# Minibinder design against a DUF6894 domain-containing protein from Paracoccus

Target sequence, possibly one domain of the Paracoccus protein: MPRFYFHLDYPSGTTKDPEGSDHPNLEAARIEARVGLRELAADYLVAGRLLEPHGISICNAAGECLTIVSAAEAITEIIPLDVLRLPASH

Starting design, an 88-residue minibinder: VPETEEDRRLFRVVVELFEREGAPRPIRARTAVINGRDLRRARAIYRGASGRIRMTIEEVPRTPEALAEARSRPRMFLVHVREMVRRQ

Computed backbone of the complex, before any changes:
Amino acid sequence: MPRFYFHLDYPSGTTKDPEGSDHPNLEAARIEARVGLRELAADYLVAGRLLEPHGISICNAAGECLTIVSAAEAITEIIPLDVLRLPASH
Amino acid sequence: VPETEEDRRLFRVVVELFEREGAPRPIRARTAVINGRDLRRARAIYRGASGRIRMTIEEVPRTPEALAEARSRPRMFLVHVREMVRRQ
């Protein structure tokens, strides 16, 4: 199985995944990244903190970025946008 | 490096982040069943942890359920542990 590396992307930089993990294909790796981002988002929600990581970059062993899974993608998959819509301020 | 007998042992690992050292409840927690190789990786990450992070380790039997979890979950668990250490 190919090995994929799941780098956690922040506005301030990236936390690299030095280990990687084996998945059958890129789509399987994307699913894992979405699950992982949802779990992180849940932690931030429980803590009452602004979500800092904005995505996971999925890279191969050569360091080539194959795709990016955004936190927004992972969250809006489960939480409808109308639930997130803020009322007009002021 | 060849897989050792130690690498095949399974462990339930709980990593907890606290608001401050000595707080009564964690503000974040992650748990997984991982093998000995991934436990060494988790311990290496944990060496960067402050007193706000606690790691608890318990060996578990190699049941079919534990083996399935150990194959599927440890990569995101390690990503999450690294995120906790970064955030402390």
């Amino acid at each position: 199985m190919p090995r994929f590396y799941f780098h956690l992307d922040y506005p301030s930089g990236t936390t690299k995944d030095p280990e990687g993990s084996d998945h059958p294909n890129l789509e399987a790796a994307r699913i894992e990244a979405r699950v992982g981002l949802r779990e992180l988002a849940a932690d931030y929600l429980v803590a009452g903190r602004l979500l800092e990581p904005h995505g996971i970059s999925i890279c191969n062993a050569a360091g080539e970025c194959l795709t990016i899974v955004s936190a927004a993608e992972a969250i809006t998959e489960i939480i409808p946008l109308d639930v997130l819509r803020l009322p007009a301020s002021h | 490096v060849p897989e050792t007998e130690e690498d095949r042992r399974l462990f339930r690992v709980v990593v907890e982040l606290f608001e401050r050292e000595g707080a009564p409840r964690p503000i974040r927690a992650r748990t997984a069943v991982i093998n000995g190789r991934d436990l060494r990786r988790a311990r290496a990450i944990y060496r960067g942890a402050s007193g706000r992070i606690r790691m608890t380790i318990e060996e578990v039997p190699r049941t079919p359920e534990a083996l399935a979890e150990a194959r599927s979950r440890p990569r995101m668990f390690l990503v999450h542990v690294r995120e906790m250490v970064r955030r402390q």

The target site spans a helix and neighboring strands, with a largely nonpolar center formed by F6, L8, A33, G36 and L40. Target Y10 and Y44 offer hydrogen bonding groups. The rim carries acidic D17, E19, E32, E39, D43 and E52, along with basic R3 and R49.

The starting binder lays helix 3 across this site, with further contacts from strand 2, helix 1 and a loop. All structures and binding outcomes described here come from computation, not measurement. Each variant is made from the best design so far and compared with it.

Variant 1. R82K, in binder helix 3, is computed to be unfavorable. The original arginine rests against target P18 and forms a salt bridge with target E19, while the lysine variant cannot be placed reliably on the target. Since the charge is preserved, arginine's longer reach or broad guanidinium group may be what matters.

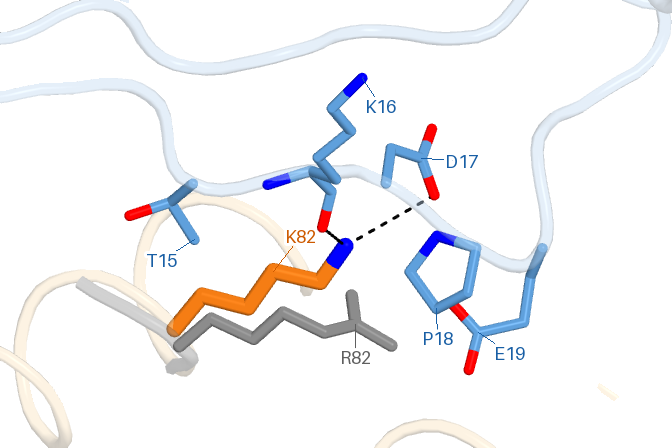
R82K is shown with the old side chain in gray, the new one in orange, and target T15 through E19 in blue. In every panel, a dashed line is a polar contact in that particular model; the discussion ignores those that don't recur across predictions.

Variant 2. With R30Y, in binder strand 2, predicted affinity falls. R30 lies against target E39, hydrogen bonds to its backbone and pairs with target D43. The model settles on no clear complex for the variant, but a neutral ring cannot form that salt bridge and probably suits this acidic edge less well.

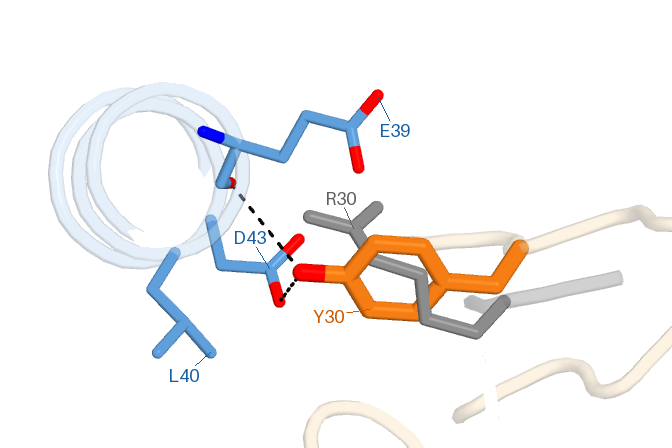
Binder R30Y is shown with target E39, L40 and D43.

Variant 3. R82D makes the design less likely to bind, by the model. It replaces the helix 3 salt bridge partner of target E19 with a short, negative side chain. Repulsion from that acidic loop is plausible, although there is no dependable structure to show it.

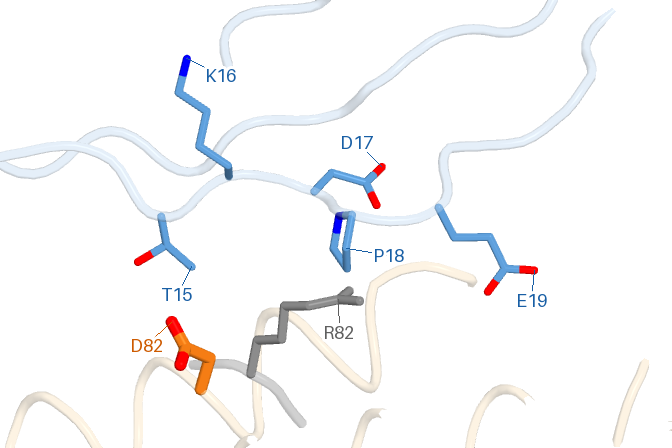
Binder R82D appears beside target D17, P18 and E19.

Variant 4. E83Q, in binder helix 3, is predicted to destabilize the complex. E83 touches target L8 and L40 and hydrogen bonds to target Y44; the glutamine's contacts are uncertain. The two side chains are nearly the same size, which suggests that the carboxylate, a stronger hydrogen bond acceptor than an amide, is useful here.

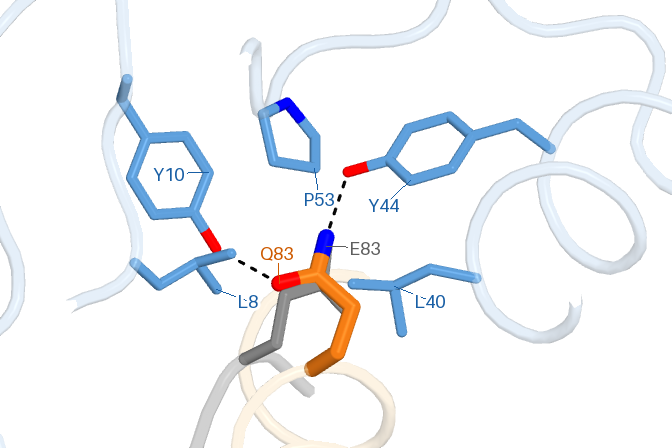
Binder E83Q is drawn among target L8, Y10, L40 and Y44.

Variant 5. R28K, A29M and R30I, all in binder strand 2, are together computed to be unfavorable. Beforehand, R28 touches target D43, R30 engages target E39 and D43, and A29 has no consistent partner. No reliable arrangement emerges afterward. Losing the charge at position 30 would fit the R30Y result, but the three effects cannot be separated.

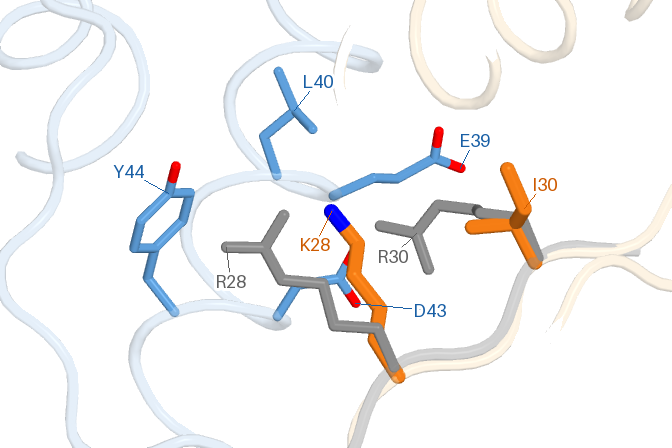
R28K and R30I are overlaid on the earlier design's pose, near target E39, L40, D43 and Y44.

Variant 6. Predicted affinity falls with R82I. Isoleucine could in principle offer a nonpolar surface to target P18, but it cannot pair with target E19, and the model leaves its placement unresolved. With lysine and aspartate also disfavored, this helix 3 position appears to prefer arginine's combination of charge and shape.

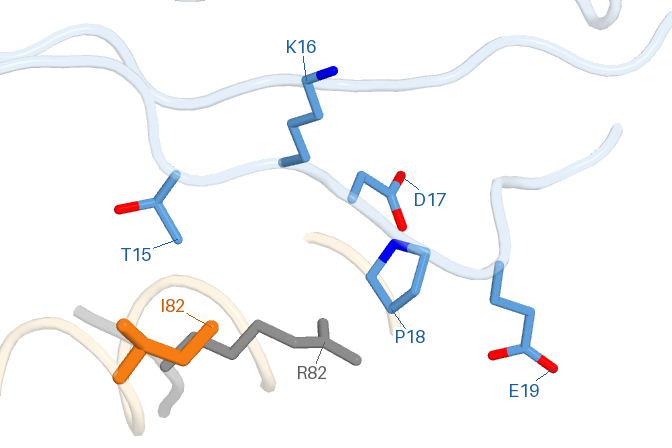
Binder R82I is shown alongside target T15 through E19.

Variant 7. Combining R41K, R73F and R86L is predicted to destabilize the complex. R41 in binder helix 1 touches target E19, and R73 in a binder loop pairs with target E39. R86 in helix 3 leans on target Y10, hydrogen bonds to target S12 and pairs with target E52. The new contacts are unknown, though removing positive charges from an acidic rim is a likely cost.

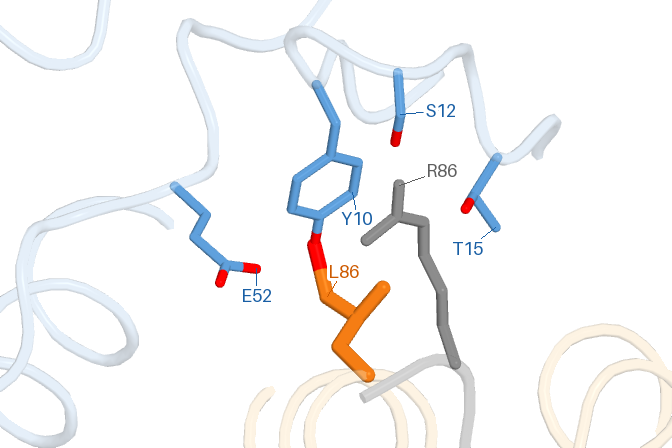
Binder R86L is drawn with target Y10, S12, T15 and E52.

Variant 8. With R75K, in binder helix 3, predicted affinity rises sharply. The arginine touches target S21 but sits near the like charge of target R3. Lysine instead nestles against target F6, D17, G20 and S21, forms salt bridges with D17 and E19, and hydrogen bonds to the G20 backbone. Its compact ammonium group seems to fit this acidic loop better. Elsewhere, binder R73 gains contact with target E32, and binder R86 trades its salt bridge with target E52 for a hydrogen bond to target T15. R75K is carried forward.

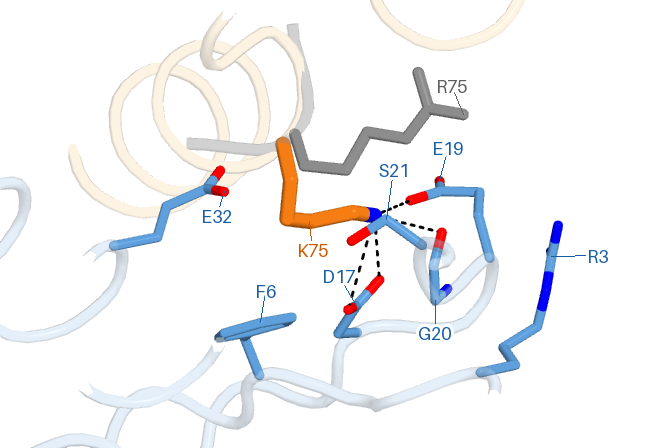
Binder R75K is shown with target R3, F6, D17, E19, G20 and S21.

Variant 9. P74S, H80L and E83D, all in binder helix 3, are computed to be strongly unfavorable. Position 74 has no lasting target contact before or after. L80 still touches target G36, E39 and L40 but loses histidine's hydrogen bond to the G36 backbone. D83 hydrogen bonds to target Y10 as well as Y44, yet lies near the negative charge of target D43. Despite some gains elsewhere, binder K75 no longer packs against target F6 and D17. The helix may sit differently, though no single mutation can be blamed.

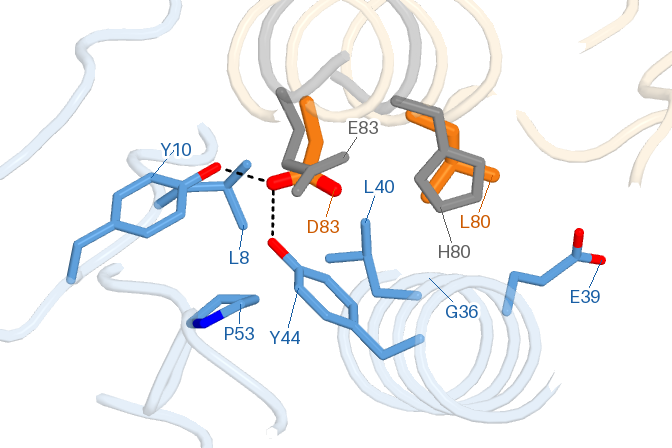
Binder E83D and H80L appear with target Y10, G36, E39, L40 and Y44.

Variant 10. R30K, D38N and E83D together are predicted to stabilize the complex. K30 in strand 2 gives up the backbone hydrogen bond to target E39 but keeps its salt bridge with target D43 and now lies against it. Position 38 in helix 1 remains without a steady partner. D83 retains contact with target L8, L40 and Y44 and hydrogen bonds to both Y10 and Y44, while binder V79 gains contact with target L8. The shorter acid may fit the tyrosine pair better, but it also appears in variant 9, so any benefit could depend on context. All three mutations are carried forward.

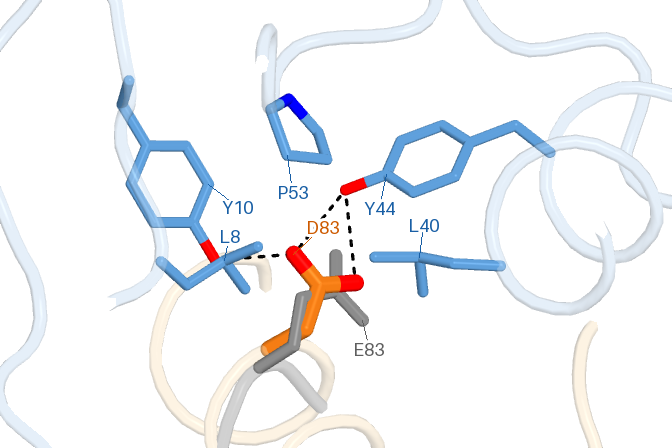
Binder E83D is shown among target L8, Y10, L40 and Y44.

Variant 11. With R28L, D83M and R87K, the design is far less likely to bind, by the model. L28 exchanges a salt bridge with target D43 for packing against D43, Y44 and A47. M83 reaches target L40, Y44, L51 and P53 but forfeits the tyrosine hydrogen bonds. K87 in helix 3 keeps arginine's salt bridge with target E52 while shifting from target Y10 toward Y44 and R49. The added nonpolar contact apparently fails to replace the polar interactions.

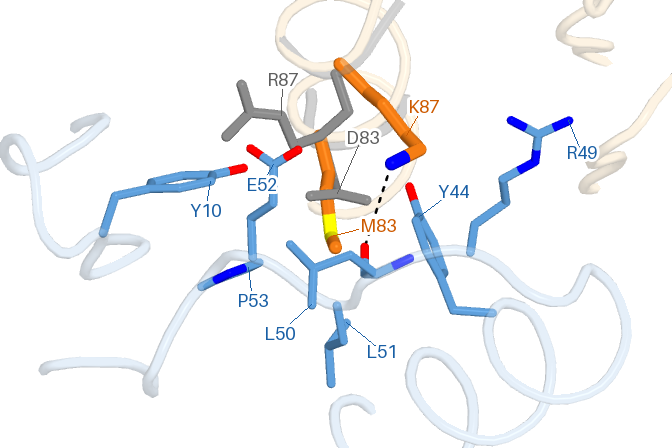
Binder D83M and R87K are drawn with target Y10, Y44 and R49 through P53.

Variant 12. R28Y leaves predicted affinity about the same. Tyrosine lies against target D43 and A47 in place of arginine's salt bridge with D43. Binder I27 gains contact with target A47, while the binder's own E19 loses its salt bridge with target R49. These gains and losses may cancel, and the best design so far keeps R28.

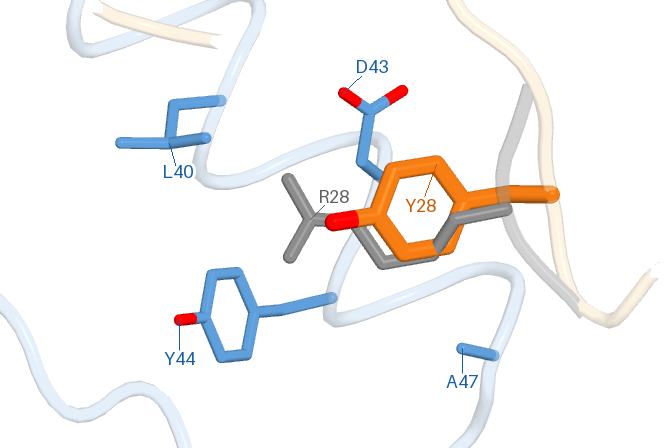
Binder R28Y appears beside target L40, D43, Y44 and A47.

Variant 13. Predicted affinity falls steeply with R73N, M76L and V79I. Before the change, R73 touches target E32 and pairs with E39, M76 fits among target F6, E32, A33 and G36, and V79 meets target L8. The variant has no trustworthy bound structure. Lost charge in the loop or altered shape along helix 3 could each contribute.

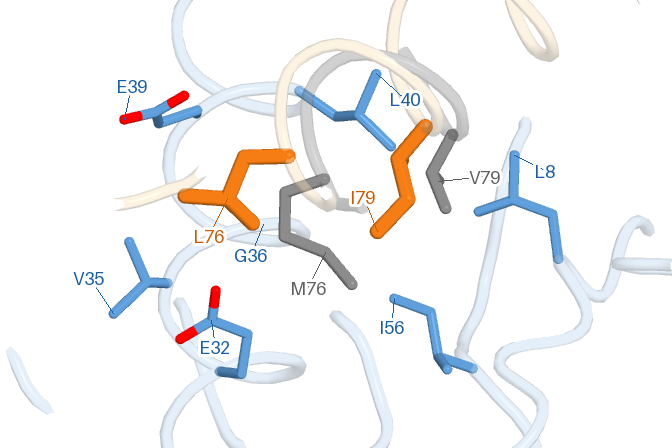
Binder M76L and V79I are shown with target L8, E32, G36, L40 and I56.

Variant 14. R41A, D83L and R86F are predicted to destabilize the complex greatly. They shorten the side chain touching target E19 and remove the groups that hydrogen bond to target Y10 and Y44 (from D83) and to target S12 and T15 (from R86). The model cannot position this variant with confidence, so a cost from those lost polar groups is only an inference.

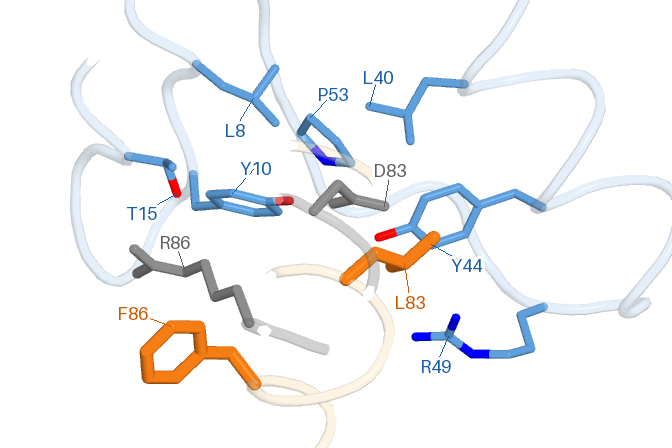
Binder D83L and R86F appear with target L8, Y10, T15, L40 and Y44.

Variant 15. D83L alone is computed to be strongly unfavorable. Leucine branches as aspartate does and might seem suited to target L8 and L40, but it cannot hydrogen bond to target Y10 and Y44. Its contacts remain unresolved. Taken with E83Q and the variant containing D83M, this suggests that the tyrosines favor a carboxylate partner.

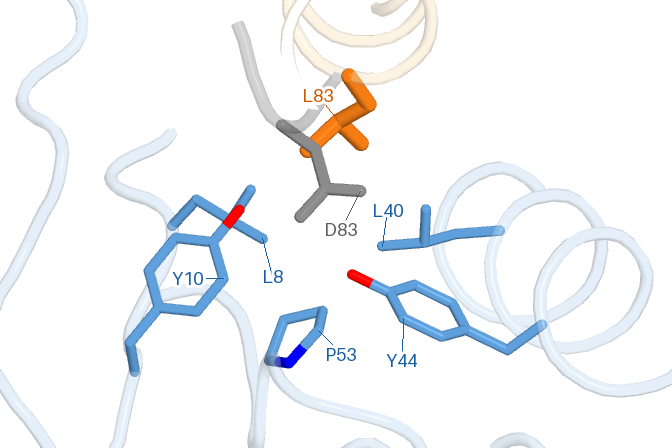
Binder D83L is drawn among target L8, Y10, L40, Y44 and P53.

Variant 16. V79L, in binder helix 3, makes binding much less likely, by the model. Leucine keeps valine's contact with target L8 and adds target L40, and binder R73 gains a salt bridge with target E32. However, binder K75 loses its packing against target F6 and D17, as does binder K30 against target D43. Extra bulk in the center may pry the flanking contacts loose.

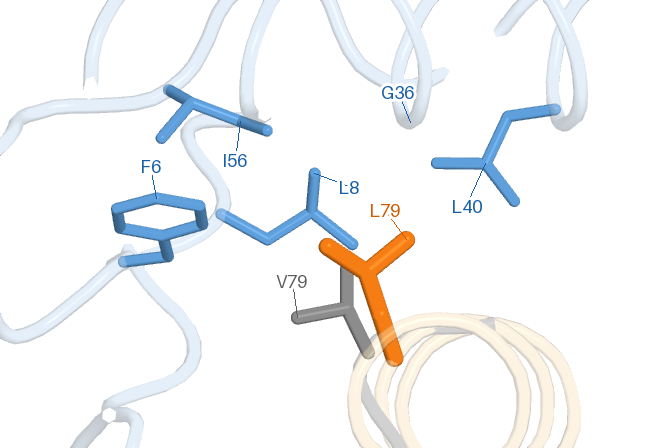
Binder V79L is shown with target F6, L8, G36, L40 and I56.

Variant 17. M76Q, in binder helix 3, brings a large fall in predicted affinity. Methionine covers the mostly nonpolar patch at target F6, E32, A33 and G36. Glutamine is similar in length, but burying its amide there would probably cost hydrogen bonds to water. No well-defined complex is available to check this.

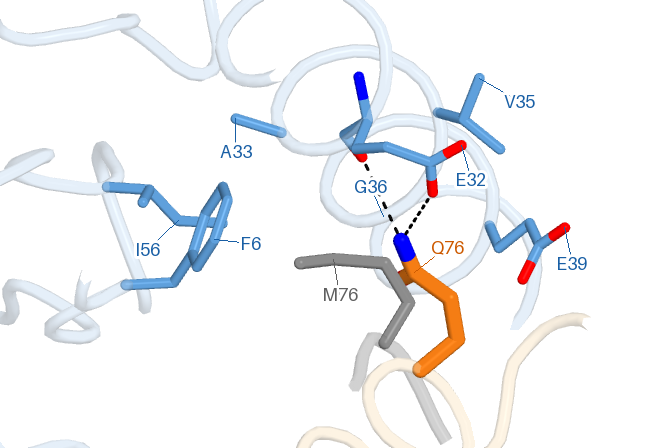
Binder M76Q appears near target F6, E32, A33 and G36.

Variant 18. I27T, K30I and R82K are together computed to be highly unfavorable. I27 in strand 2 only grazes target A47 and R49, whereas K30 pairs with target D43, and R82 lies against target T15 and P18 while pairing with target E19. The new binding mode is uncertain. R82K is already disfavored alone in the starting design, and removing the charge at position 30 may add to the cost.

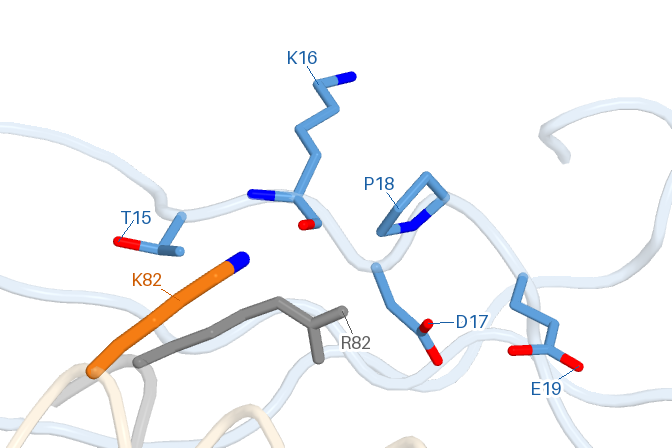
Binder R82K is drawn beside target T15, P18 and E19.

The best design overall carries R30K, D38N, R75K and E83D: VPETEEDRRLFRVVVELFEREGAPRPIRAKTAVINGRNLRRARAIYRGASGRIRMTIEEVPRTPEALAEARSRPKMFLVHVRDMVRRQ

Its predicted affinity is far above that of the starting design, and its interface is modelled with confidence.

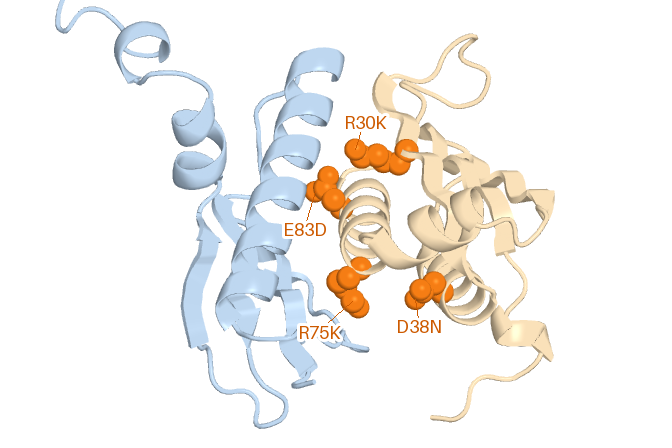
The whole final complex is shown with the target in pale blue, the binder in pale orange, and side chains that differ from the start as orange spheres.

The predictions favor a binder whose helix 3 carries most of the interface, with a closely fitted center. That means flexible, nonpolar M76 against target F6 and A33, and small V79 against target L8. Binder H80 hydrogen bonds to the target G36 backbone, although it is never tested alone. Position 83 favors an acid, with aspartate reaching both target Y10 and Y44.

Around that center, the predictions favor positive side chains of particular shapes: lysine at binder position 75 for target D17 and E19, but arginine at 82 for target P18 and E19. Binder K30, R73 and R87 pair with target D43, E39 and E52, respectively, and binder R86 hydrogen bonds to target S12 and T15, though the evidence for these comes mostly from combined mutations. Binder position 28 tolerates tyrosine. The changes to avoid, by the model, are a neutral residue at 30 or 83, a polar amide at 76, more bulk at 79, and replacing R82, even with lysine.